The target is a PPOX class F420-dependent oxidoreductase from Actinomycetota, possibly just one domain of it.

Target sequence: MELPEAINWASERRLGVLITIRADGRPQSSDVVYYVDDSVFCISVTADRAKTANLRRDRRAVLHVSDEKAWSYVSLDGTVELSPVTTSIDDATSDALVNYFERVAGSHSDWDEYRQAMIDERRLIARFTPNHATGYV

Starting minibinder: DRRRQIIRMFLEIAEAFRRENGEPAGPAIAEEIREVEAAIAEAEADDGDDDNDDAFRFMRRFLKSARRTIERRQ

Predicted structure:
């Protein structure tokens, strides 16, 4: 299937499986909540999780998105760029994490509290850029 | 499967908040929030080393904010 078509179909969804590469070459999968902006899939991750460590070592990934009701799926090959971990409520990663929350969930009752929590959790943004798609939609 | 179901339930709540500019009304949404919070707590008790914890932390944070918003309208 064509890459733009796959991205458009996936952009109407929010839940996928991100597959990353462990140090020994074995794949690791995890459920991720994403949103799509300019064909880039944005995911909030924590610095000390396995998927993040894998991506620091090897930026290649697969994002698999399925819709059981539609009997459809898309599998996207691509690469991930990681932002810096947020360390200040006014840094660019903090702004990106606010945008992520807004795009996925909507408004928050206390943005200062949210931004501090992102610092405490050592959060950052993973930006997945697909370059190849397969699927059945 | 249970984890993906919890995430889908969360995403329905999030959609309601996005559609209603962060202020969905009615007792049904408050009950849905509590139901998902309980499901997350149960899932975390059964499996504490899953890389999916990033998603559950995000969902708990959203749900806490959503409860505050609903409570302030009273």
């Amino acid at each position: 299937m064509e890459l733009p078509e796959a991205i458009n179909w996936a952009s109407e969804r929010r839940l996928g499986v991100l597959i990353t590469i462990r140090a020994d070459g074995r794949p690791q999968s995890s459920d991720v909540v994403y949103y799509v902006d300019d064909s880039v899939f944005c995911i909030s991750v924590t610095a000390d999780r396995a998927k993040t460590a894998n991506l620091r070592r090897d930026r290649r990934a697969v994002l698999h998105v399925s819709d059981e009701k539609a009997w459809s799926y898309v599998s996207l090959d691509g690469t991930v760029e990681l932002s810096p971990v947020t360390t200040s409520i006014d840094d660019a990663t903090s702004d990106a994490l606010v945008n992520y929350f807004e795009r996925v969930a909507g408004s928050h009752s206390d943005w200062d509290e949210y931004r501090q929590a992102m610092i405490d959790e050592r959060r950052l943004i993973a930006r997945f850029t697909p370059n190849h798609a397969t699927g059945y939609v | 499967d249970r984890r993906r179901q919890i995430i889908r339930m969360f995403l329905e709540i999030a959609e309601a908040f996005r559609r209603e500019n962060g202020e969905p009304a009615g007792p049904a949404i408050a009950e849905e929030i509590r139901e998902v919070e309980a499901a997350i707590a149960e899932a975390e008790a059964d499996d504490g080393d899953d890389d999916n914890d990033d998603a559950f932390r995000f969902m708990r944070r959203f749900l806490k904010s959503a409860r505050r918003t609903i409570e302030r309208r009273q």

All structures and outcomes here are computed by a model, and none has been tested experimentally.

## Positions 8, 57 and 58

What happens when the binder's Arg8 goes to Gln, Arg57 to Ile and Phe58 to Met? Arg8 rests on the target's Leu15, Arg57 lies against Glu121 near the like-charged Arg49, and Phe58 nestles among Tyr100, Phe101 and Val104.

The design comes out level in the prediction, so the starting binder remains the parent, the best so far. Gln8 only grazes Leu15, Ile57 keeps Glu121, and Met58 shifts to Val33. Relief of charge repulsion may offset the lost aromatic packing.

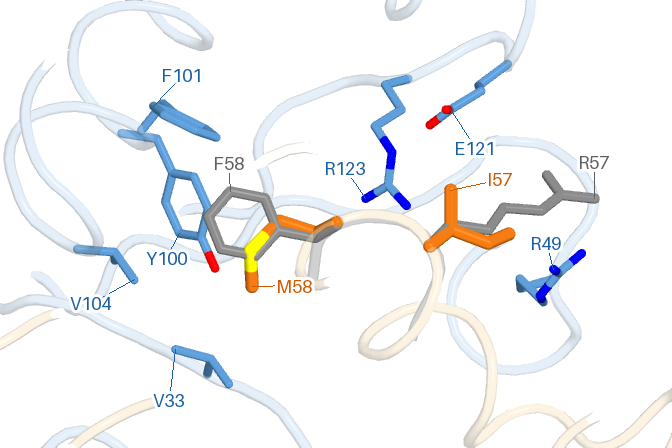
Phe58 to Met and Arg57 to Ile near the target's Val33, Phe101 and Glu121, with old side chains gray, new ones orange and target residues blue. Only one of the repeated predictions is pictured each time, with dashes for its possible hydrogen bonds; only those that persist from model to model count as bonds in the text.

## Positions 51, 62 and 72

How does the binder fare with Asp51 to Leu, Phe62 to Tyr and Arg72 to Glu? Asp51 hydrogen-bonds to the target's backbone at Ala50 and Lys51, Phe62 sits on Phe101 and Ala105, and Arg72 brushes Ser109.

By the model, it is less likely to bind, and no reliable pose emerges. Leucine's side chain cannot hydrogen-bond, and tyrosine brings a hydroxyl to a nonpolar patch; either could contribute.

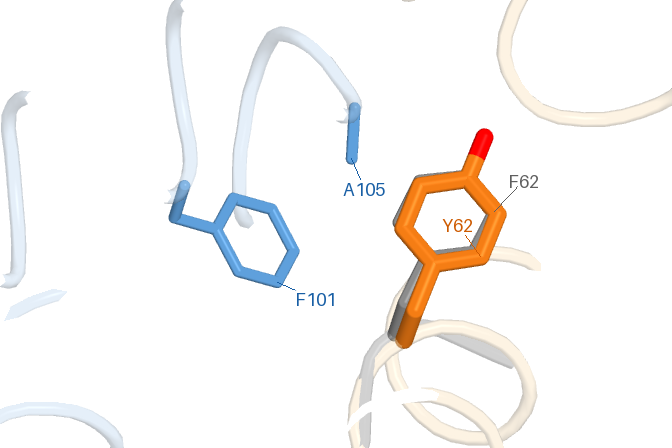
Phe62 to Tyr beside the target's Phe101 and Ala105.

## Position 18

What does Arg18 to Met do? This arginine lies across the target's Val104 and Ala105 and hydrogen-bonds to the Val104 backbone, though it is close to the positive Arg14.

The substitution is predicted to destabilize the complex. Met18 merely skims Ala105, and the binder's Arg4 loses the target's Leu15 and Asp31, suggesting that the first helix loosens in this design.

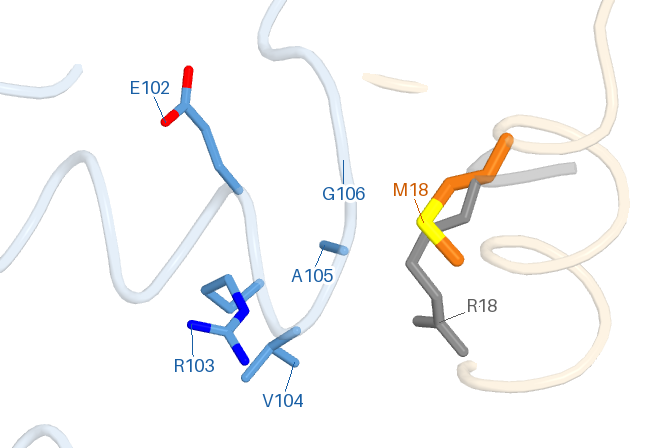
Arg18 to Met by the target's Val104 and Ala105.

## Position 7

What comes of Ile7 to Arg? The isoleucine, on the binder's first helix, touches the target's Leu15 and Asp31.

This design falls behind in the prediction. Arg7 keeps both contacts and adds a salt bridge to Asp31, while the binder's Asp54 leaves the target's Val45. The new bridge may not repay the cost of putting a charge against leucine.

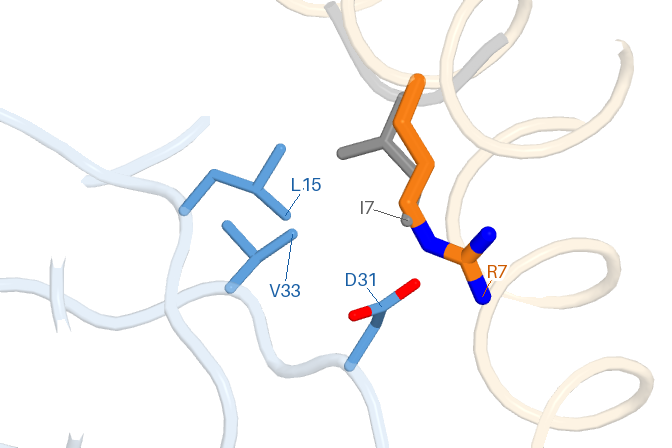
Ile7 to Arg with the target's Leu15, Asp31 and Val33.

## Position 61

How does Arg61 to Ser compare? The arginine stretches over the target's Tyr114, Ala117 and Met118 and forms a salt bridge with Glu121.

Predicted binding is essentially unchanged, and the parent stays. Little Ser61 hardly reaches the target's His108 and Tyr114, so the arginine's contacts seem to be worth less than they look.

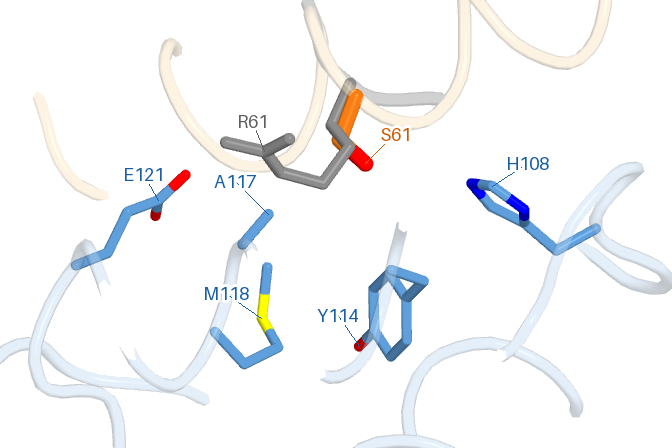
Arg61 to Ser facing the target's Tyr114, Met118 and Glu121.

## Positions 18, 51 and 57

What if Arg18 goes to Glu, Asp51 to Asn and Arg57 to Glu? Arg18 holds the target's Val104 and Ala105, Asp51 bonds to the backbone of Ala50 and Lys51, and Arg57 leans on Glu121.

The model finds this design less likely to bind and cannot place it with confidence. Glu57 might repel the target's Glu121, and Asn51 gives up a charge near Lys51, but the effects cannot be separated.

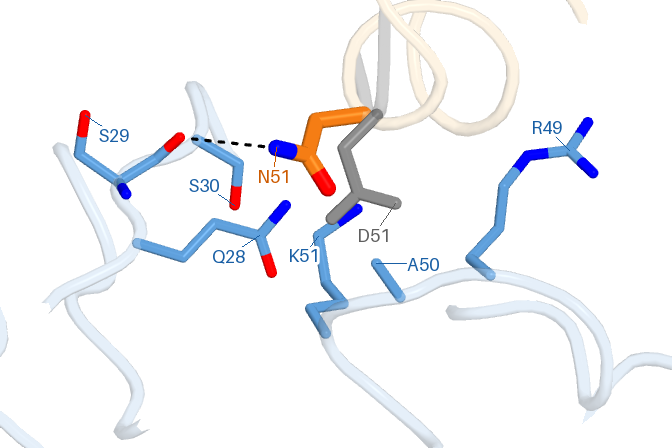
Asp51 to Asn near the target's Arg49, Ala50 and Lys51.

## Position 52

What is the effect of Asn52 to Asp? The asparagine touches the target's Ser30 and hydrogen-bonds to the backbone of Asp31.

The prediction puts the two designs about even, leaving the parent in place. Asp52 has just a glancing contact with the target's Arg49, so the asparagine's bond appears dispensable here.

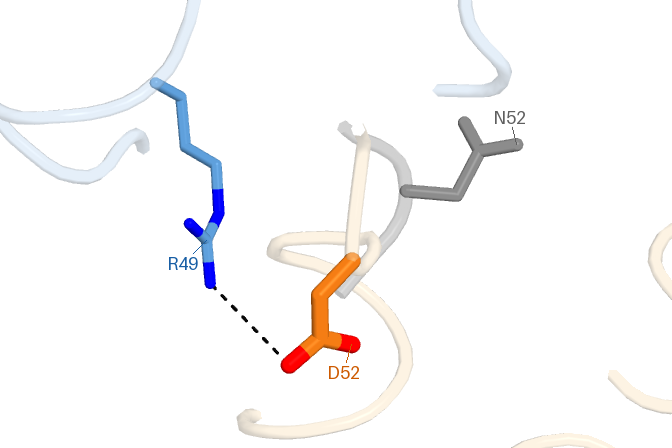
Asn52 to Asp near the target's Arg49, with the old binder laid onto the new pose.

## Positions 14, 18 and 53

Where do Ala14 to Lys, Arg18 to Leu and Asp53 to Gln lead? Ala14 sits against the target's Ala105, Arg18 covers Val104 and Ala105, and Asp53 pairs with Arg49.

Together they are predicted to destabilize the complex severely, leaving no dependable pose. Lysine may be too bulky for the alanine's place, and the other substitutions remove a hydrogen bond and a salt bridge.

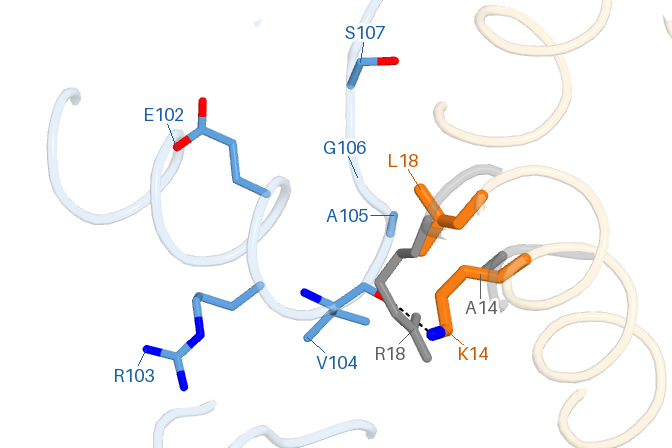
Arg18 to Leu and Ala14 to Lys by the target's Val104 and Ala105.

## Positions 7 and 11

What about Ile7 to Val with Leu11 to Tyr? Ile7 meets the target's Leu15 and Asp31, and Leu11 lies along Arg14.

The design comes out far behind in the prediction, with its placement uncertain. Shrinking one side chain while enlarging its neighbor a turn away may spoil the fit of the first helix.

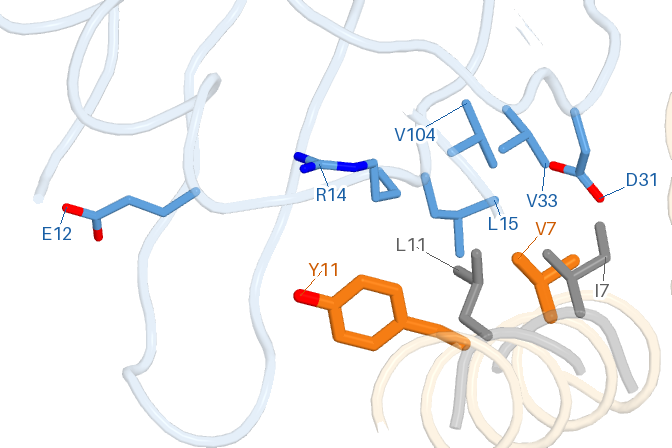
Leu11 to Tyr and Ile7 to Val opposite the target's Arg14, Leu15 and Asp31.

## Positions 52, 54 and 62

What follows from Asn52 to Lys, Asp54 to Gln and Phe62 to Leu? Asn52 contacts the target's Ser30 and Asp31, and Phe62 covers Phe101 and Ala105. Asp54 hydrogen-bonds to Thr46 and forms salt bridges with Arg49 and Lys51.

Binding becomes less likely, by the model. Lys52 finds no lasting partner, while Leu62 keeps the phenylalanine's contacts. Gln54 stays against Val45 and Thr46 but loses the salt bridges and the bonds to Thr46, a plausible though unisolated cause.

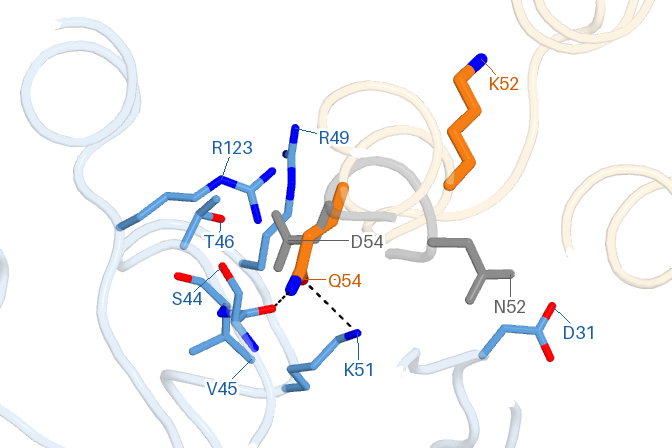
Asp54 to Gln and Asn52 to Lys near the target's Thr46, Arg49 and Lys51.

## Position 55

What does Ala55 to Glu change? This alanine, on the binder's fourth helix, scarcely reaches the target's Asp31.

The substitution is predicted to stabilize the complex, and the design becomes the parent. Glu55 lies against the target's Val32 and Val33 with no salt bridge, so its reach probably matters more than its charge. The gain comes although the binder's Ile7 loses Asp31 and its Lys64 loses Glu113.

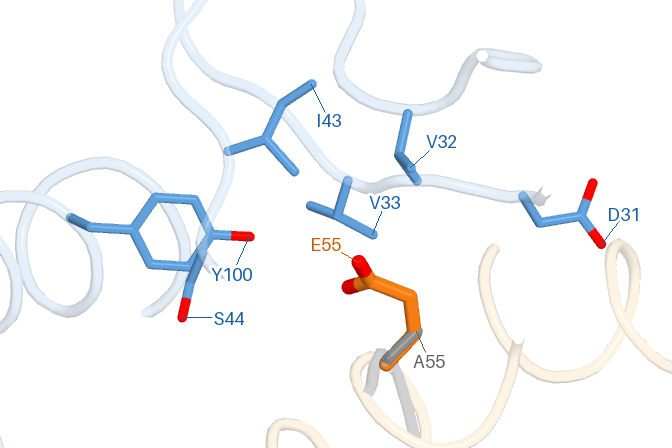
Ala55 to Glu beside the target's Asp31, Val32 and Val33.

## Positions 51 and 61

How do Asp51 to Glu and Arg61 to His play out? Asp51 now hydrogen-bonds to the target's Ser30 as well as the Ala50 and Lys51 backbone. Arg61 spans Tyr114, Ala117 and Met118 and pairs with Glu121.

This design comes out ahead in the prediction and takes over as parent. Glu51 keeps the backbone bonds and adds a salt bridge to the target's Lys51, while compact His61 rests on Met118 and hydrogen-bonds to Glu121. The binder's Lys64 also regains Glu113. Either substitution could be responsible.

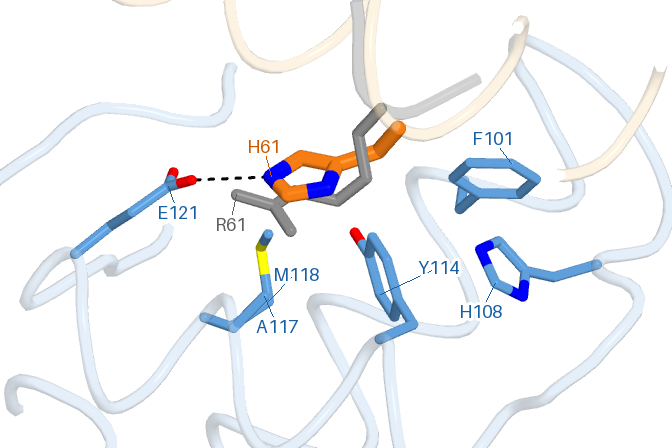
Arg61 to His with the target's Tyr114, Met118 and Glu121.

## Position 30

What does the model make of Ala30 to Leu? The alanine, on the binder's second helix, has no regular contact with the target.

The design is about as likely to bind as the parent, which is kept. Leu30 also stays clear of the target, which presumably explains the tie.

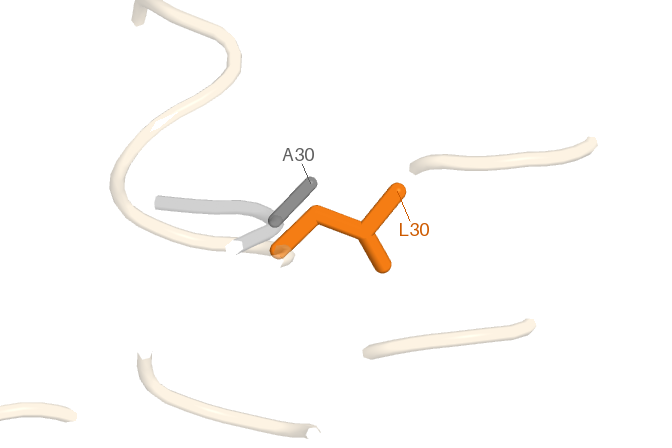
Ala30 to Leu, with no target residue near enough to draw.

## Positions 8 and 18

What happens with Arg8 to Val and Arg18 to His? Arg8 lies on the target's Leu15, and Arg18 on Val104 and Ala105.

The pair is predicted to destabilize the complex. Val8 barely reaches Leu15, and His18 keeps Ala105 and bonds to the Gly106 backbone but gives up Val104. Gln8 lost similar contact in a design that tied, so losing Val104 may matter more.

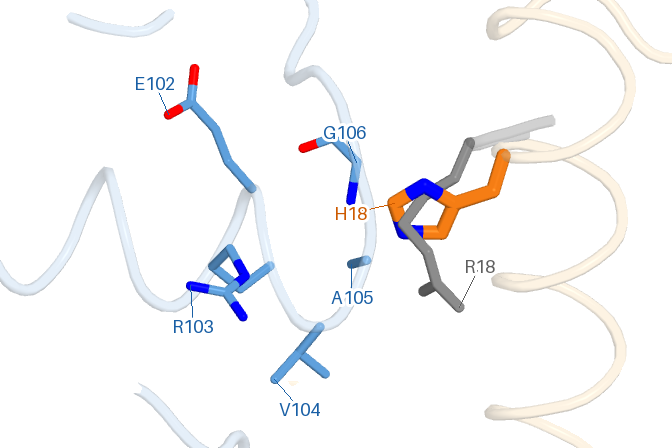
Arg18 to His by the target's Val104, Ala105 and Gly106.

## Positions 3, 18 and 50

What results from Arg3 to Asn, Arg18 to Met and Asp50 to Arg? Arg3 grazes the target's Asp31, Arg18 holds Val104 and Ala105 near Arg14, and the backbone of Asp50 hydrogen-bonds to Arg49.

By the model, this design is more likely to bind, and it becomes the parent. Asn3 still grazes Asp31, and Arg50 has no stable contact. Met18 now settles onto Val104, Ala105 and Gly106, with no charge to repel Arg14. Since the same substitution fell behind on its own in the starting binder, its fit seems to depend on the surrounding sequence.

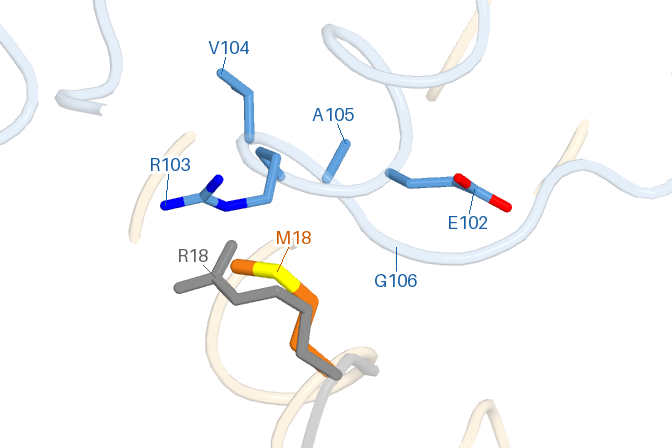
Arg18 to Met alongside the target's Val104, Ala105 and Gly106.

## Position 52 again

How does Asn52 to Asp fare in this parent? Here the asparagine only brushes the target's Arg49.

The design drops far behind in the prediction and has no trustworthy pose, although this substitution was neutral earlier. So faint a contact does not explain the drop. Perhaps the acid crowds the binder's own Glu55, acquired since.

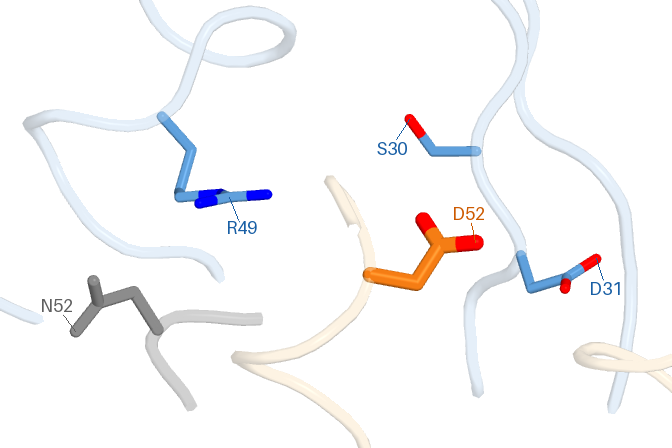
Asn52 to Asp near the target's Ser30, Asp31 and Arg49, with the variant laid onto the earlier design's pose.

## What the predictions favor

The best design carries Arg3 to Asn, Arg18 to Met, Asp50 to Arg, Asp51 to Glu, Ala55 to Glu and Arg61 to His. It comes out far ahead of the start in the prediction, with a confidently modelled interface.

Final sequence: DRNRQIIRMFLEIAEAFMRENGEPAGPAIAEEIREVEAAIAEAEADDGDRENDDEFRFMRHFLKSARRTIERRQ

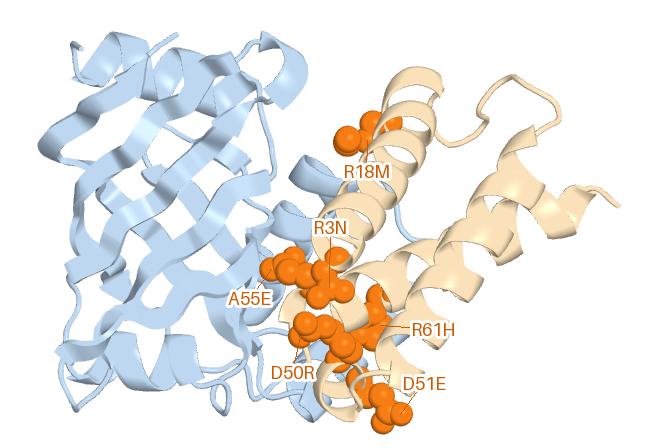
The final complex, with the target pale blue, the binder pale orange and side chains that differ from the start as orange spheres.

The predictions favor nonpolar cover for the target's helix from Tyr100 to Ala105, supplied by the binder's Phe58, Phe62, small Ala14 and a residue at 18 long enough to reach Val104. The binder's aliphatic Ile7 and Leu11 meet the target's Leu15 and Arg14, and its Arg4 pairs with Asp31.

Among polar positions, the modelled interface favors an acid at 54 for the target's Thr46 and Lys51. Glutamate at 55, reaching Val32 and Val33, is the only substitution that improves the prediction by itself. The binder's Arg57 and His61 engage the target's Glu121, though both positions look tolerant. Its Ser65 bonds to Ser109, and its Lys64 and Arg68 pair with Glu113. Glu51 loses its contacts in the final model, so its role is uncertain.

The predictions argue against arginine at 7, against aspartate at 52 in the final sequence and, less directly, against enlarging 11 or 14 or neutralizing 54. A substitution judged in one parent needs judging again in the next.